The target was the HTH-type transcriptional regulator ImmR from Bacillota, or possibly one domain of it.

Target sequence: MDYIGLGRRIRTQRKLQGMTQKTLAEKAGISLPFYGHIERGTRKASLETIISIANALRVSTDLLLQDSLLGSLYTDDSDLSARQRALINDIVNVLREHDQ

Starting minibinder sequence: LEEKLEELLKELEDFTKKQAVAFFVLFFDKAAKAKDAGEVSSESTIVALKVAKESEKFIAVPKKFIQQLISVFEKHPDASANKALDIIDEEDNQ

Folding the sequences together gives this model.
């Protein structure tokens, strides 16, 4: 399990939703110190803890775990259509082409 | 560059609030990985973030957070995504 990747994605989602660490820890039903360790990847989050955090953020666990999942098994399909995902790839490729 | 990015964003008009957040997160993840691999410059990453900041499609994404990312990459062009998030967390704890 890539706990550093898990913590990074949790932190990114929390900040995007404008939540403090305290608020998210409370919604997930865990202590603030324990949550802080999870965000930094210094403690192994149990599956139950990962699910509680995903529910508090209202995101899929696959989004949080994608650095631990095989690329062929992960399909970032929460709310994005195939066309929206393709557009992301097009945007990144435009950046690559610009910088070459 | 900016014009082409804006053109691409116009192809999909109807983002829900949840879709806008999910789109930005996935875009940032892929762009940051490309930047860390040396395939995309800090300058192009900043342009893309500025386009996202000004787009009505991403109104659900806090503009403060996007601006913090822009500022970090302006000051620290070689920062990884994780380092950028660490810097932002330090600022938020002030």
């Amino acid at each position: 399990m890539d706990y550093i990747g898990l913590g990074r994605r949790i932190r990114t989602q929390r900040k995007l939703q404008g939540m403090t660490q305290k608020t998210l820890a409370e919604k997930a039903g865990i202590s603030l110190p324990f949550y802080g360790h999870i965000e930094r990847g210094t403690r192994k989050a149990s599956l139950e803890t990962i699910i509680s955090i995903a529910n508090a953020l209202r995101v899929s666990t696959d989004l949080l775990l994608q650095d631990s999942l095989l690329g062929s098994l992960y399909t970032d399909d929460s709310d994005l259509s195939a066309r929206q995902r393709a557009l992301i790839n097009d945007i990144v490729n435009v950046l690559r082409e610009h910088d070459q | 560059l900016e014009e082409k990015l804006e053109e691409l964003l116009k192809e999909l008009e109807d983002f829900t609030k949840k879709q806008a957040v999910a789109f930005f997160v996935l875009f940032f993840d892929k762009a940051a990985k490309a930047k860390d691999a040396g395939e995309v410059s800090s300058e192009s990453t900043i342009v893309a973030l500025k386009v996202a900041k000004e787009s009505e499609k991403f109104i659900a994404v806090p503009k403060k957070f996007i601006q913090q990312l822009i500022s970090v990459f302006e000051k620290h062009p070689d920062a990884s995504a994780n380092k950028a998030l660490d810097i932002i967390d330090e600022e938020d704890n002030q």

None of these binders was made or tested, and all structures and binding effects are computed predictions.

## Variant 1

The first replacements in the binder were Ser44 to Thr and Pro62 to Gly. Ser44 had hydrogen-bonded to the target's Asp99, and Pro62 had rested against its Leu16. In this variant, the binder's predicted hold on the target was weaker. The complex could not be modelled reliably, leaving the cause unresolved, and the starting design remained the current lead.

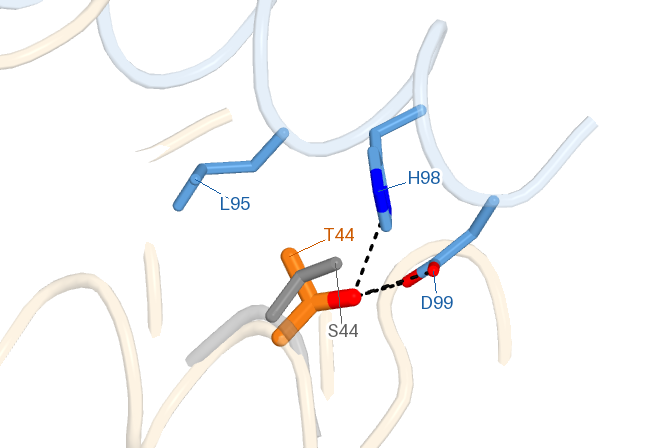
Ser44 to Thr near Leu95, His98 and Asp99, with the old side chain gray, the new one orange and target residues blue. Throughout, dashed lines are the polar contacts of just the one model drawn; the description keeps to bonds found in a majority of the models.

## Variant 2

Phe27 to Leu was paired with Asn82 to Asp. Phe27 had touched the target's Ile91, and Asn82 had hydrogen-bonded to its Arg8. The variant was predicted to engage the target about as strongly as the current lead, which was kept. Leu27 reached both Ile88 and Ile91 of the target, suggesting that an aliphatic side chain could serve this hydrophobic patch. Asp82 formed no lasting contact, despite a charge complementary to arginine.

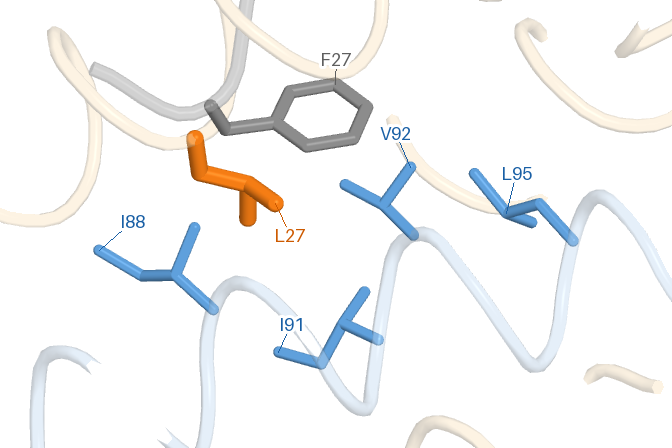
Phe27 to Leu beside the target's Ile88, Ile91, Val92 and Leu95.

## Variant 3

Lys30 to His and Leu85 to Arg altered residues that had lain against the target's Ile88 and its Arg8 and Arg11, respectively. The prediction was poorer binding, and both were discarded. No dependable arrangement emerged. An added positive charge beside the target's arginines may have been repelled, although His30 could also have contributed.

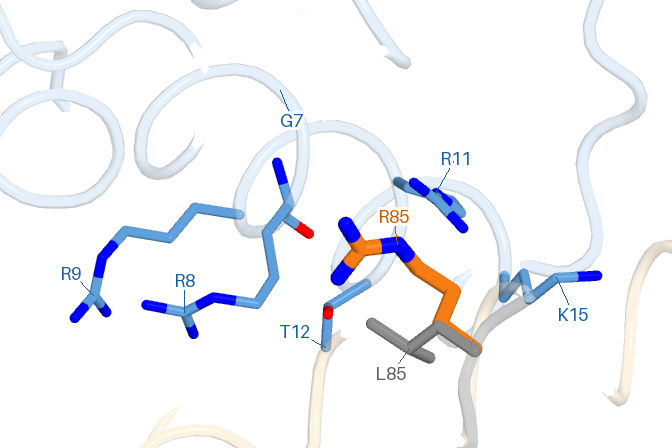
Leu85 to Arg, overlaid on the earlier design's pose, near the target's Arg8, Arg11 and Lys15.

## Variant 4

Leu26 to Glu came with Asp89 to Ser. Leu26 had contacted the target's Arg85 and Ile88; Asp89 had formed salt bridges with its Arg11, Arg14 and Lys15 while lying near its like-charged Glu39. The binder's modelled hold was essentially unchanged, and the current lead stood. Ser89 only grazed the target, but Glu26 paired with the target's Arg9. That new bridge and relief from repulsion may have offset the losses.

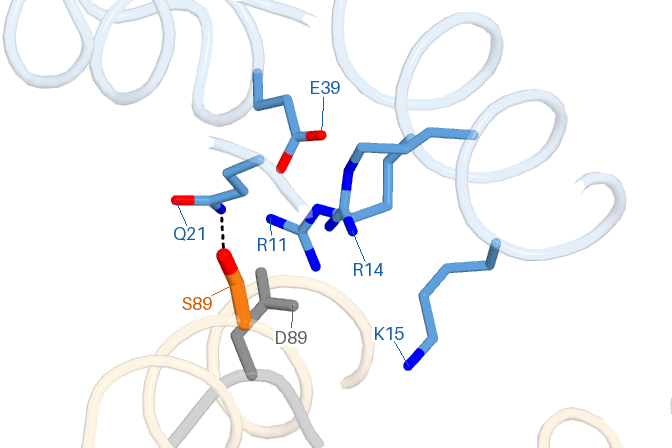
Asp89 to Ser among the target's Arg11, Arg14, Lys15, Gln21 and Glu39.

## Variant 5

Next came Lys33 to Arg and Ala48 to Arg. Lys33 had bridged to the target's Asp67, close to its Arg9, and Ala48 had touched its Leu95. This variant was expected to engage the target less strongly than the current lead and was dropped. Its placement was uncertain. Position 33 kept its charge, so a long, charged residue facing leucine at position 48 was a plausible but unproven cause.

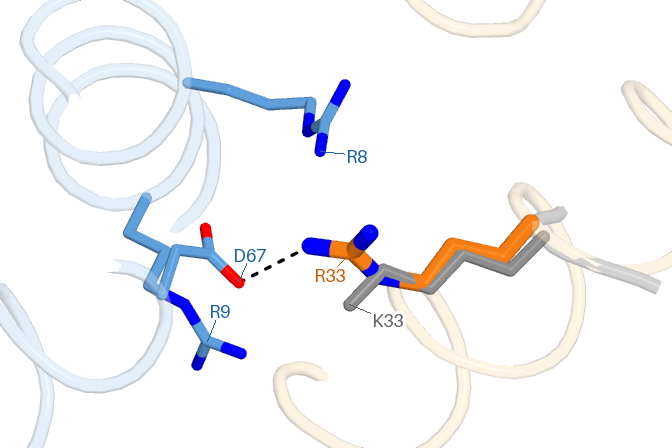
Lys33 to Arg near the target's Arg8, Arg9 and Asp67.

## Variant 6

Ala34 to Leu was combined with Asp92 to Glu. Ala34 had scarcely reached the target's Val92 and Arg96, while Asp92 had paired with its Lys15. Predicted binding was about the same, and neither replacement was retained. Leu34 settled against Val92 and Arg96, and Glu92 preserved the salt bridge. The binder's Glu39 and Leu85 lost some packing, perhaps cancelling the gains.

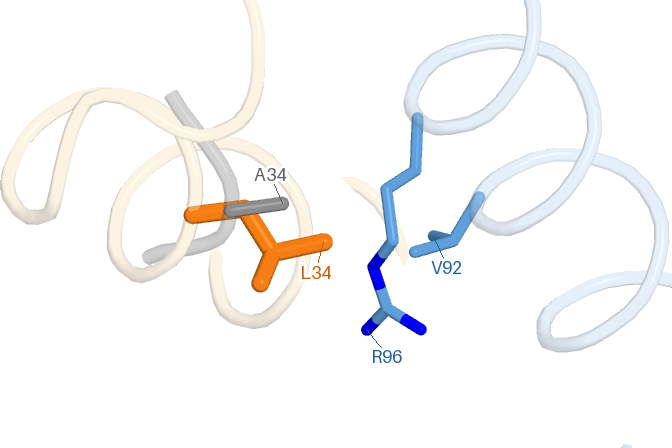
Ala34 to Leu beside the target's Val92 and Arg96.

## Variant 7

Ala22 to Asn was tried with Pro62 to Gly. The old residues had touched the target's Leu80 and Leu16, respectively. The binder's predicted hold was much stronger, and this variant became the current lead.

Asn22 lay against the target's Leu63 and hydrogen-bonded to the backbone of its Ser78, whereas Gly62 only brushed Leu16. The binder's Leu9, Glu11 and Gln19 also gained contacts, though a few others disappeared. An amide able to anchor the target's loop offered a likely explanation. Gly62 had not improved variant 1, but its different partner there left its contribution unsettled.

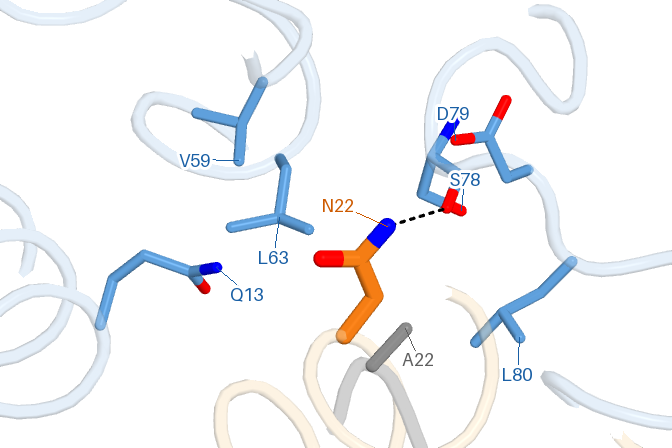
Ala22 to Asn near the target's Leu63, Ser78, Asp79 and Leu80.

## Variant 8

Val25 to Asn accompanied Asn82 to Asp. In the current lead, Val25 had nestled against the target's Arg9, Thr12 and Gln13, and Asn82 had hydrogen-bonded to its Arg8. The variant engaged the target far less strongly in the prediction and was set aside.

Asn25 hydrogen-bonded to Gln13 but gave up Arg9 and Thr12, and Asp82 made only glancing contact. The binder's Lys18 also lost its salt bridge. Since Asp82 had been tolerated in variant 2, the lost packing at position 25 seemed the likelier cause.

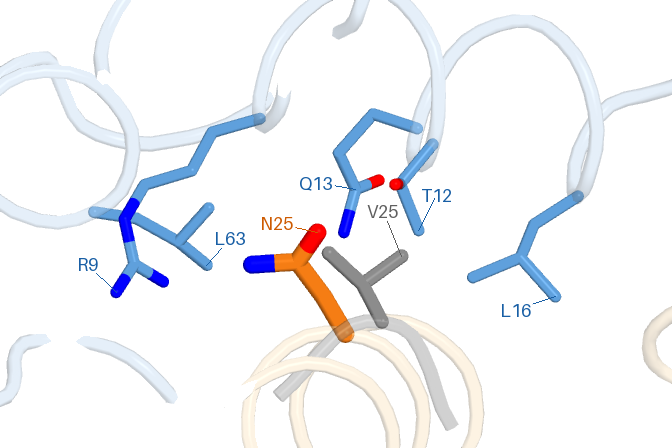
Val25 to Asn beside the target's Arg9, Thr12 and Gln13.

## Variant 9

The replacements were Gln19 to Glu and Ala81 to Val. Gln19 had contacted the target's Asp79 and Leu80, hydrogen-bonding to the Asp79 backbone; Ala81 had skimmed its Arg8. The computed result was poorer binding, so the current lead was kept. Glu19 lost the hydrogen bond, and Val81 remained marginal. A carboxylate cannot donate a hydrogen bond as an amide can, and may also have been repelled by Asp79.

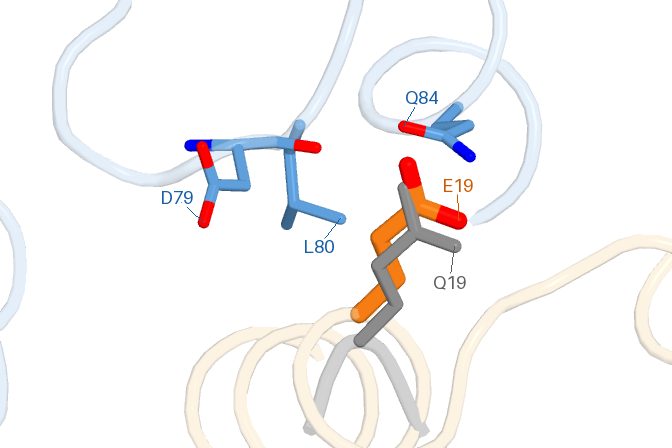
Gln19 to Glu near the target's Asp79, Leu80 and Gln84.

## Variant 10

Leu1 to Tyr was joined by Phe15 to Ser. Leu1 had rested on the target's Leu95 and His98, and Phe15 on its Gln84. The binder's predicted hold was much weaker, and the pair was abandoned. No trustworthy complex was obtained. Losing the large phenylalanine ring may have removed support along the target's helix, but the effect of Tyr1 could not be separated.

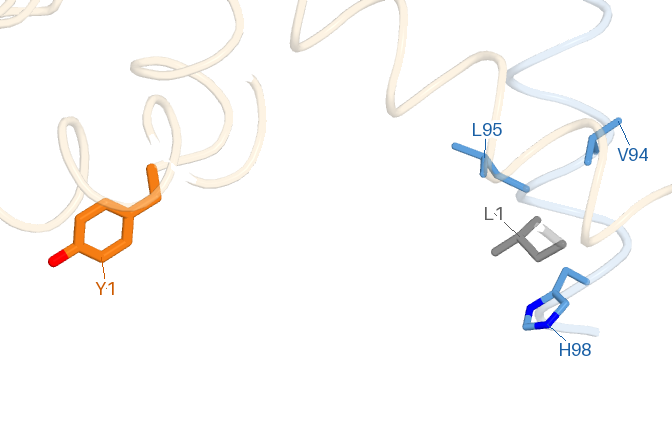
Leu1 to Tyr, overlaid on the earlier design's pose, near the target's Val94, Leu95 and His98.

## Variant 11

Lys18 to Tyr was made alongside Val25 to Leu. Lys18 had formed a salt bridge with the target's Asp79, and Val25 had touched its Arg9, Thr12 and Gln13. The variant was predicted to bind less strongly than the current lead, which stayed. Tyr18 lay against the target's Arg58 instead, while Leu25 kept valine's partners and added the target's Leu63. The extra packing apparently did not repay the lost bridge, although leucine may itself have fitted less well.

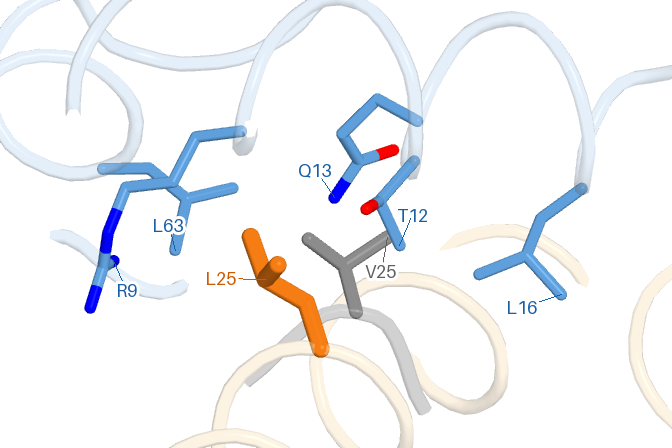
Val25 to Leu among the target's Arg9, Thr12, Gln13 and Leu63.

## Variant 12

Lys18 to Glu and Asn22 to Arg changed both the partner of the target's Asp79 and the residue bonded to its Ser78 backbone. Poorer binding was predicted, and neither was adopted. Glu18 had no stable contact. Arg22 took over the bridge to Asp79 and still touched the target's Leu63, but lost the backbone bond. Relocating the positive charge seemed an inadequate substitute for the earlier pair of interactions.

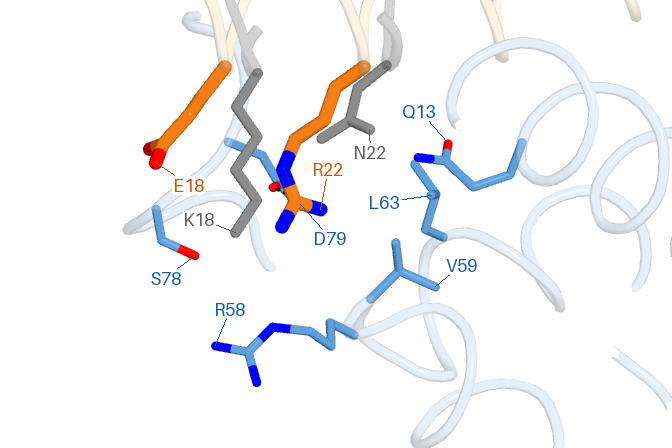
Asn22 to Arg and Lys18 to Glu around the target's Arg58, Leu63, Ser78 and Asp79.

## Variant 13

Glu11 to His was coupled with Asp29 to Glu. Glu11 had touched the target's Leu87, and Asp29 had bridged to its Arg8 and Arg9. The binder's modelled hold was weaker, leaving the current lead in place. His11 still met Leu87, but Glu29 bridged only to Arg8, and the binder's Asn22, Phe24 and Val25 lost contacts. The shorter aspartate may have placed its charge better between the arginines.

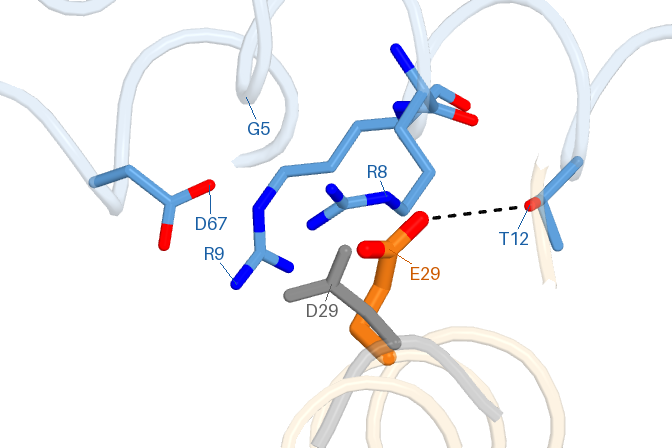
Asp29 to Glu near the target's Arg8, Arg9 and Asp67.

## Variant 14

This variant carried Leu8 to Phe and Leu85 to Lys. Leu8 had fitted against the target's Leu87, Asp90 and Ile91; Leu85 had lain on its Arg8 and Arg11, with a backbone hydrogen bond to the latter. Predicted engagement was far weaker than for the current lead, which was retained. As in variant 3, a positive residue at position 85 coincided with an unreliable complex, suggesting repulsion. Crowding by Phe8 was also possible.

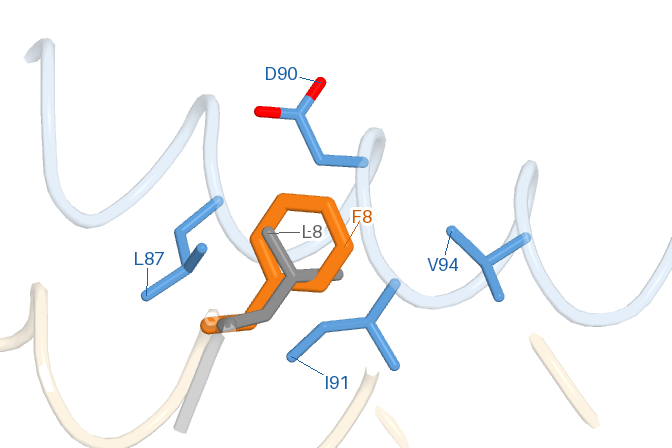
Leu8 to Phe, overlaid on the earlier design's pose, beside the target's Leu87, Asp90, Ile91 and Val94.

## Variant 15

Phe27 to Tyr was tested with Gly62 to Ser. Phe27 had contacted the target's Ile88, Ile91 and Val92, and Gly62 had brushed its Leu16. The prediction was much poorer binding, and both were dropped. Tyr27 kept the same partners, and Ser62 gained packing and a backbone hydrogen bond with Leu16, while the binder's Leu9, Glu11 and Asn22 lost contacts. These shifts did not clearly explain so large a decline; a hydroxyl in a hydrophobic patch might have been costly.

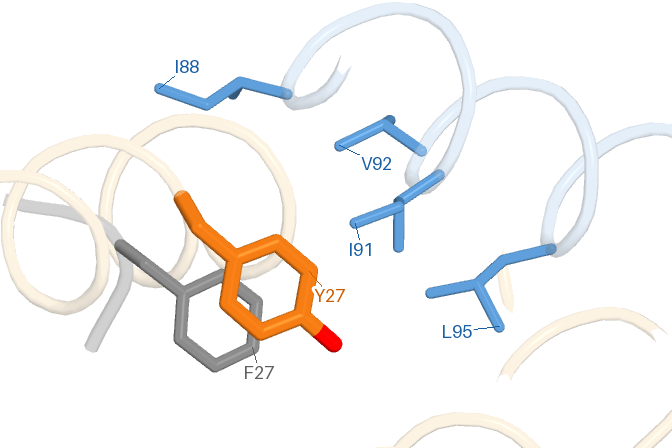
Phe27 to Tyr beside the target's Ile88, Ile91, Val92 and Leu95.

## Variant 16

Val21 to Asn was paired with Ile59 to Ser. Val21 had touched the target's Leu16, while Ile59, in a binder loop, had no consistent contact. The binder's predicted hold was much stronger, and the variant became the current lead.

Asn21 still met Leu16, and Ser59 only grazed it, which explained little. However, the binder's Lys18 gained a hydrogen bond to the target's Arg58 backbone, and Asn22 exchanged its Ser78 bond for one to the target's Asp79 while also reaching Leu80. The benefit may therefore have come indirectly, through better seating of the helix carrying these binder residues.

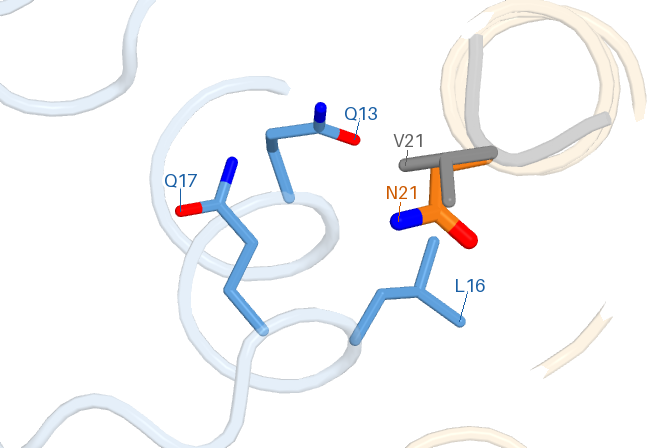
Val21 to Asn near the target's Gln13, Leu16 and Gln17.

## Variant 17

Val25 to Thr was combined with Phe27 to Trp. Val25 had contacted the target's Arg9, Thr12 and Gln13, and Phe27 its Ile88, Ile91 and Val92. The variant was predicted to engage the target more strongly than the current lead and replaced it.

Thr25 kept all of valine's partners and added a hydrogen bond to Gln13. Trp27 covered Ile88 and Ile91 but not Val92, and the binder's Lys30 lost contact with the target's Asn89 and Val92. Threonine shares valine's branched shape, which probably let it add a bond without surrendering packing, as Asn25 had done. Either replacement could nevertheless have supplied the gain.

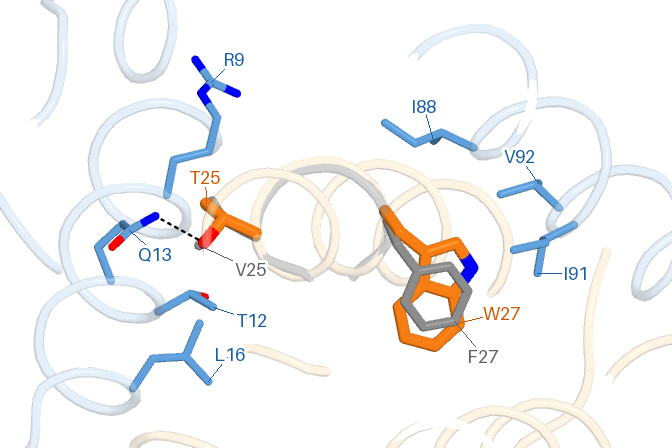
Val25 to Thr and Phe27 to Trp near the target's Arg9, Thr12, Gln13, Ile88 and Ile91.

## What the predictions favored

Variant 17 was the best design overall, with a confidently modelled interface and much stronger predicted binding than the starting design. It carried Val21 to Asn, Ala22 to Asn, Val25 to Thr, Phe27 to Trp, Ile59 to Ser and Pro62 to Gly.

Final sequence: LEEKLEELLKELEDFTKKQANNFFTLWFDKAAKAKDAGEVSSESTIVALKVAKESEKFSAVGKKFIQQLISVFEKHPDASANKALDIIDEEDNQ

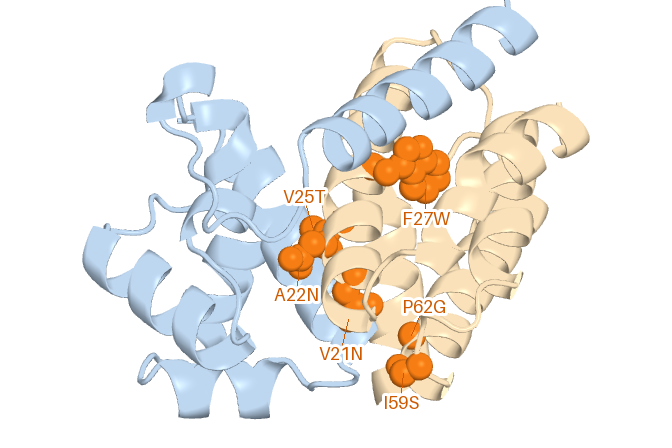
The whole final complex, with the target pale blue, the binder pale orange and the side chains that differ from the start as orange spheres.

The predictions favored hydrophobic cover for the target's Leu87, Ile88, Ile91 and Leu95, supplied by binder residues including Leu1, Leu5, Leu8, Phe23, Leu26 and Trp27. The binder's Phe24 and Phe65 similarly covered the target's Thr12 and Leu16. The target's basic stretch from Arg8 to Lys15 was met by aspartates at binder positions 29, 86, 89 and 92, although 89 and 92 tolerated replacement. Around the target's Asp79, the preferred binder residues were the positive Lys18 and the neutral amides Gln19 and Asn22. Position 25 suited a compact, branched side chain, with threonine also bonding to the target's Gln13.

Because replacements came in pairs, the cautions were inferences. The predictions argued against positive residues at binder position 85, acids at 18 or 19, a longer acid at 29, and giving up packing at 25 for a hydrogen bond. More tentatively, they disfavored arginine at 48, serine at 15 and tyrosine at 27.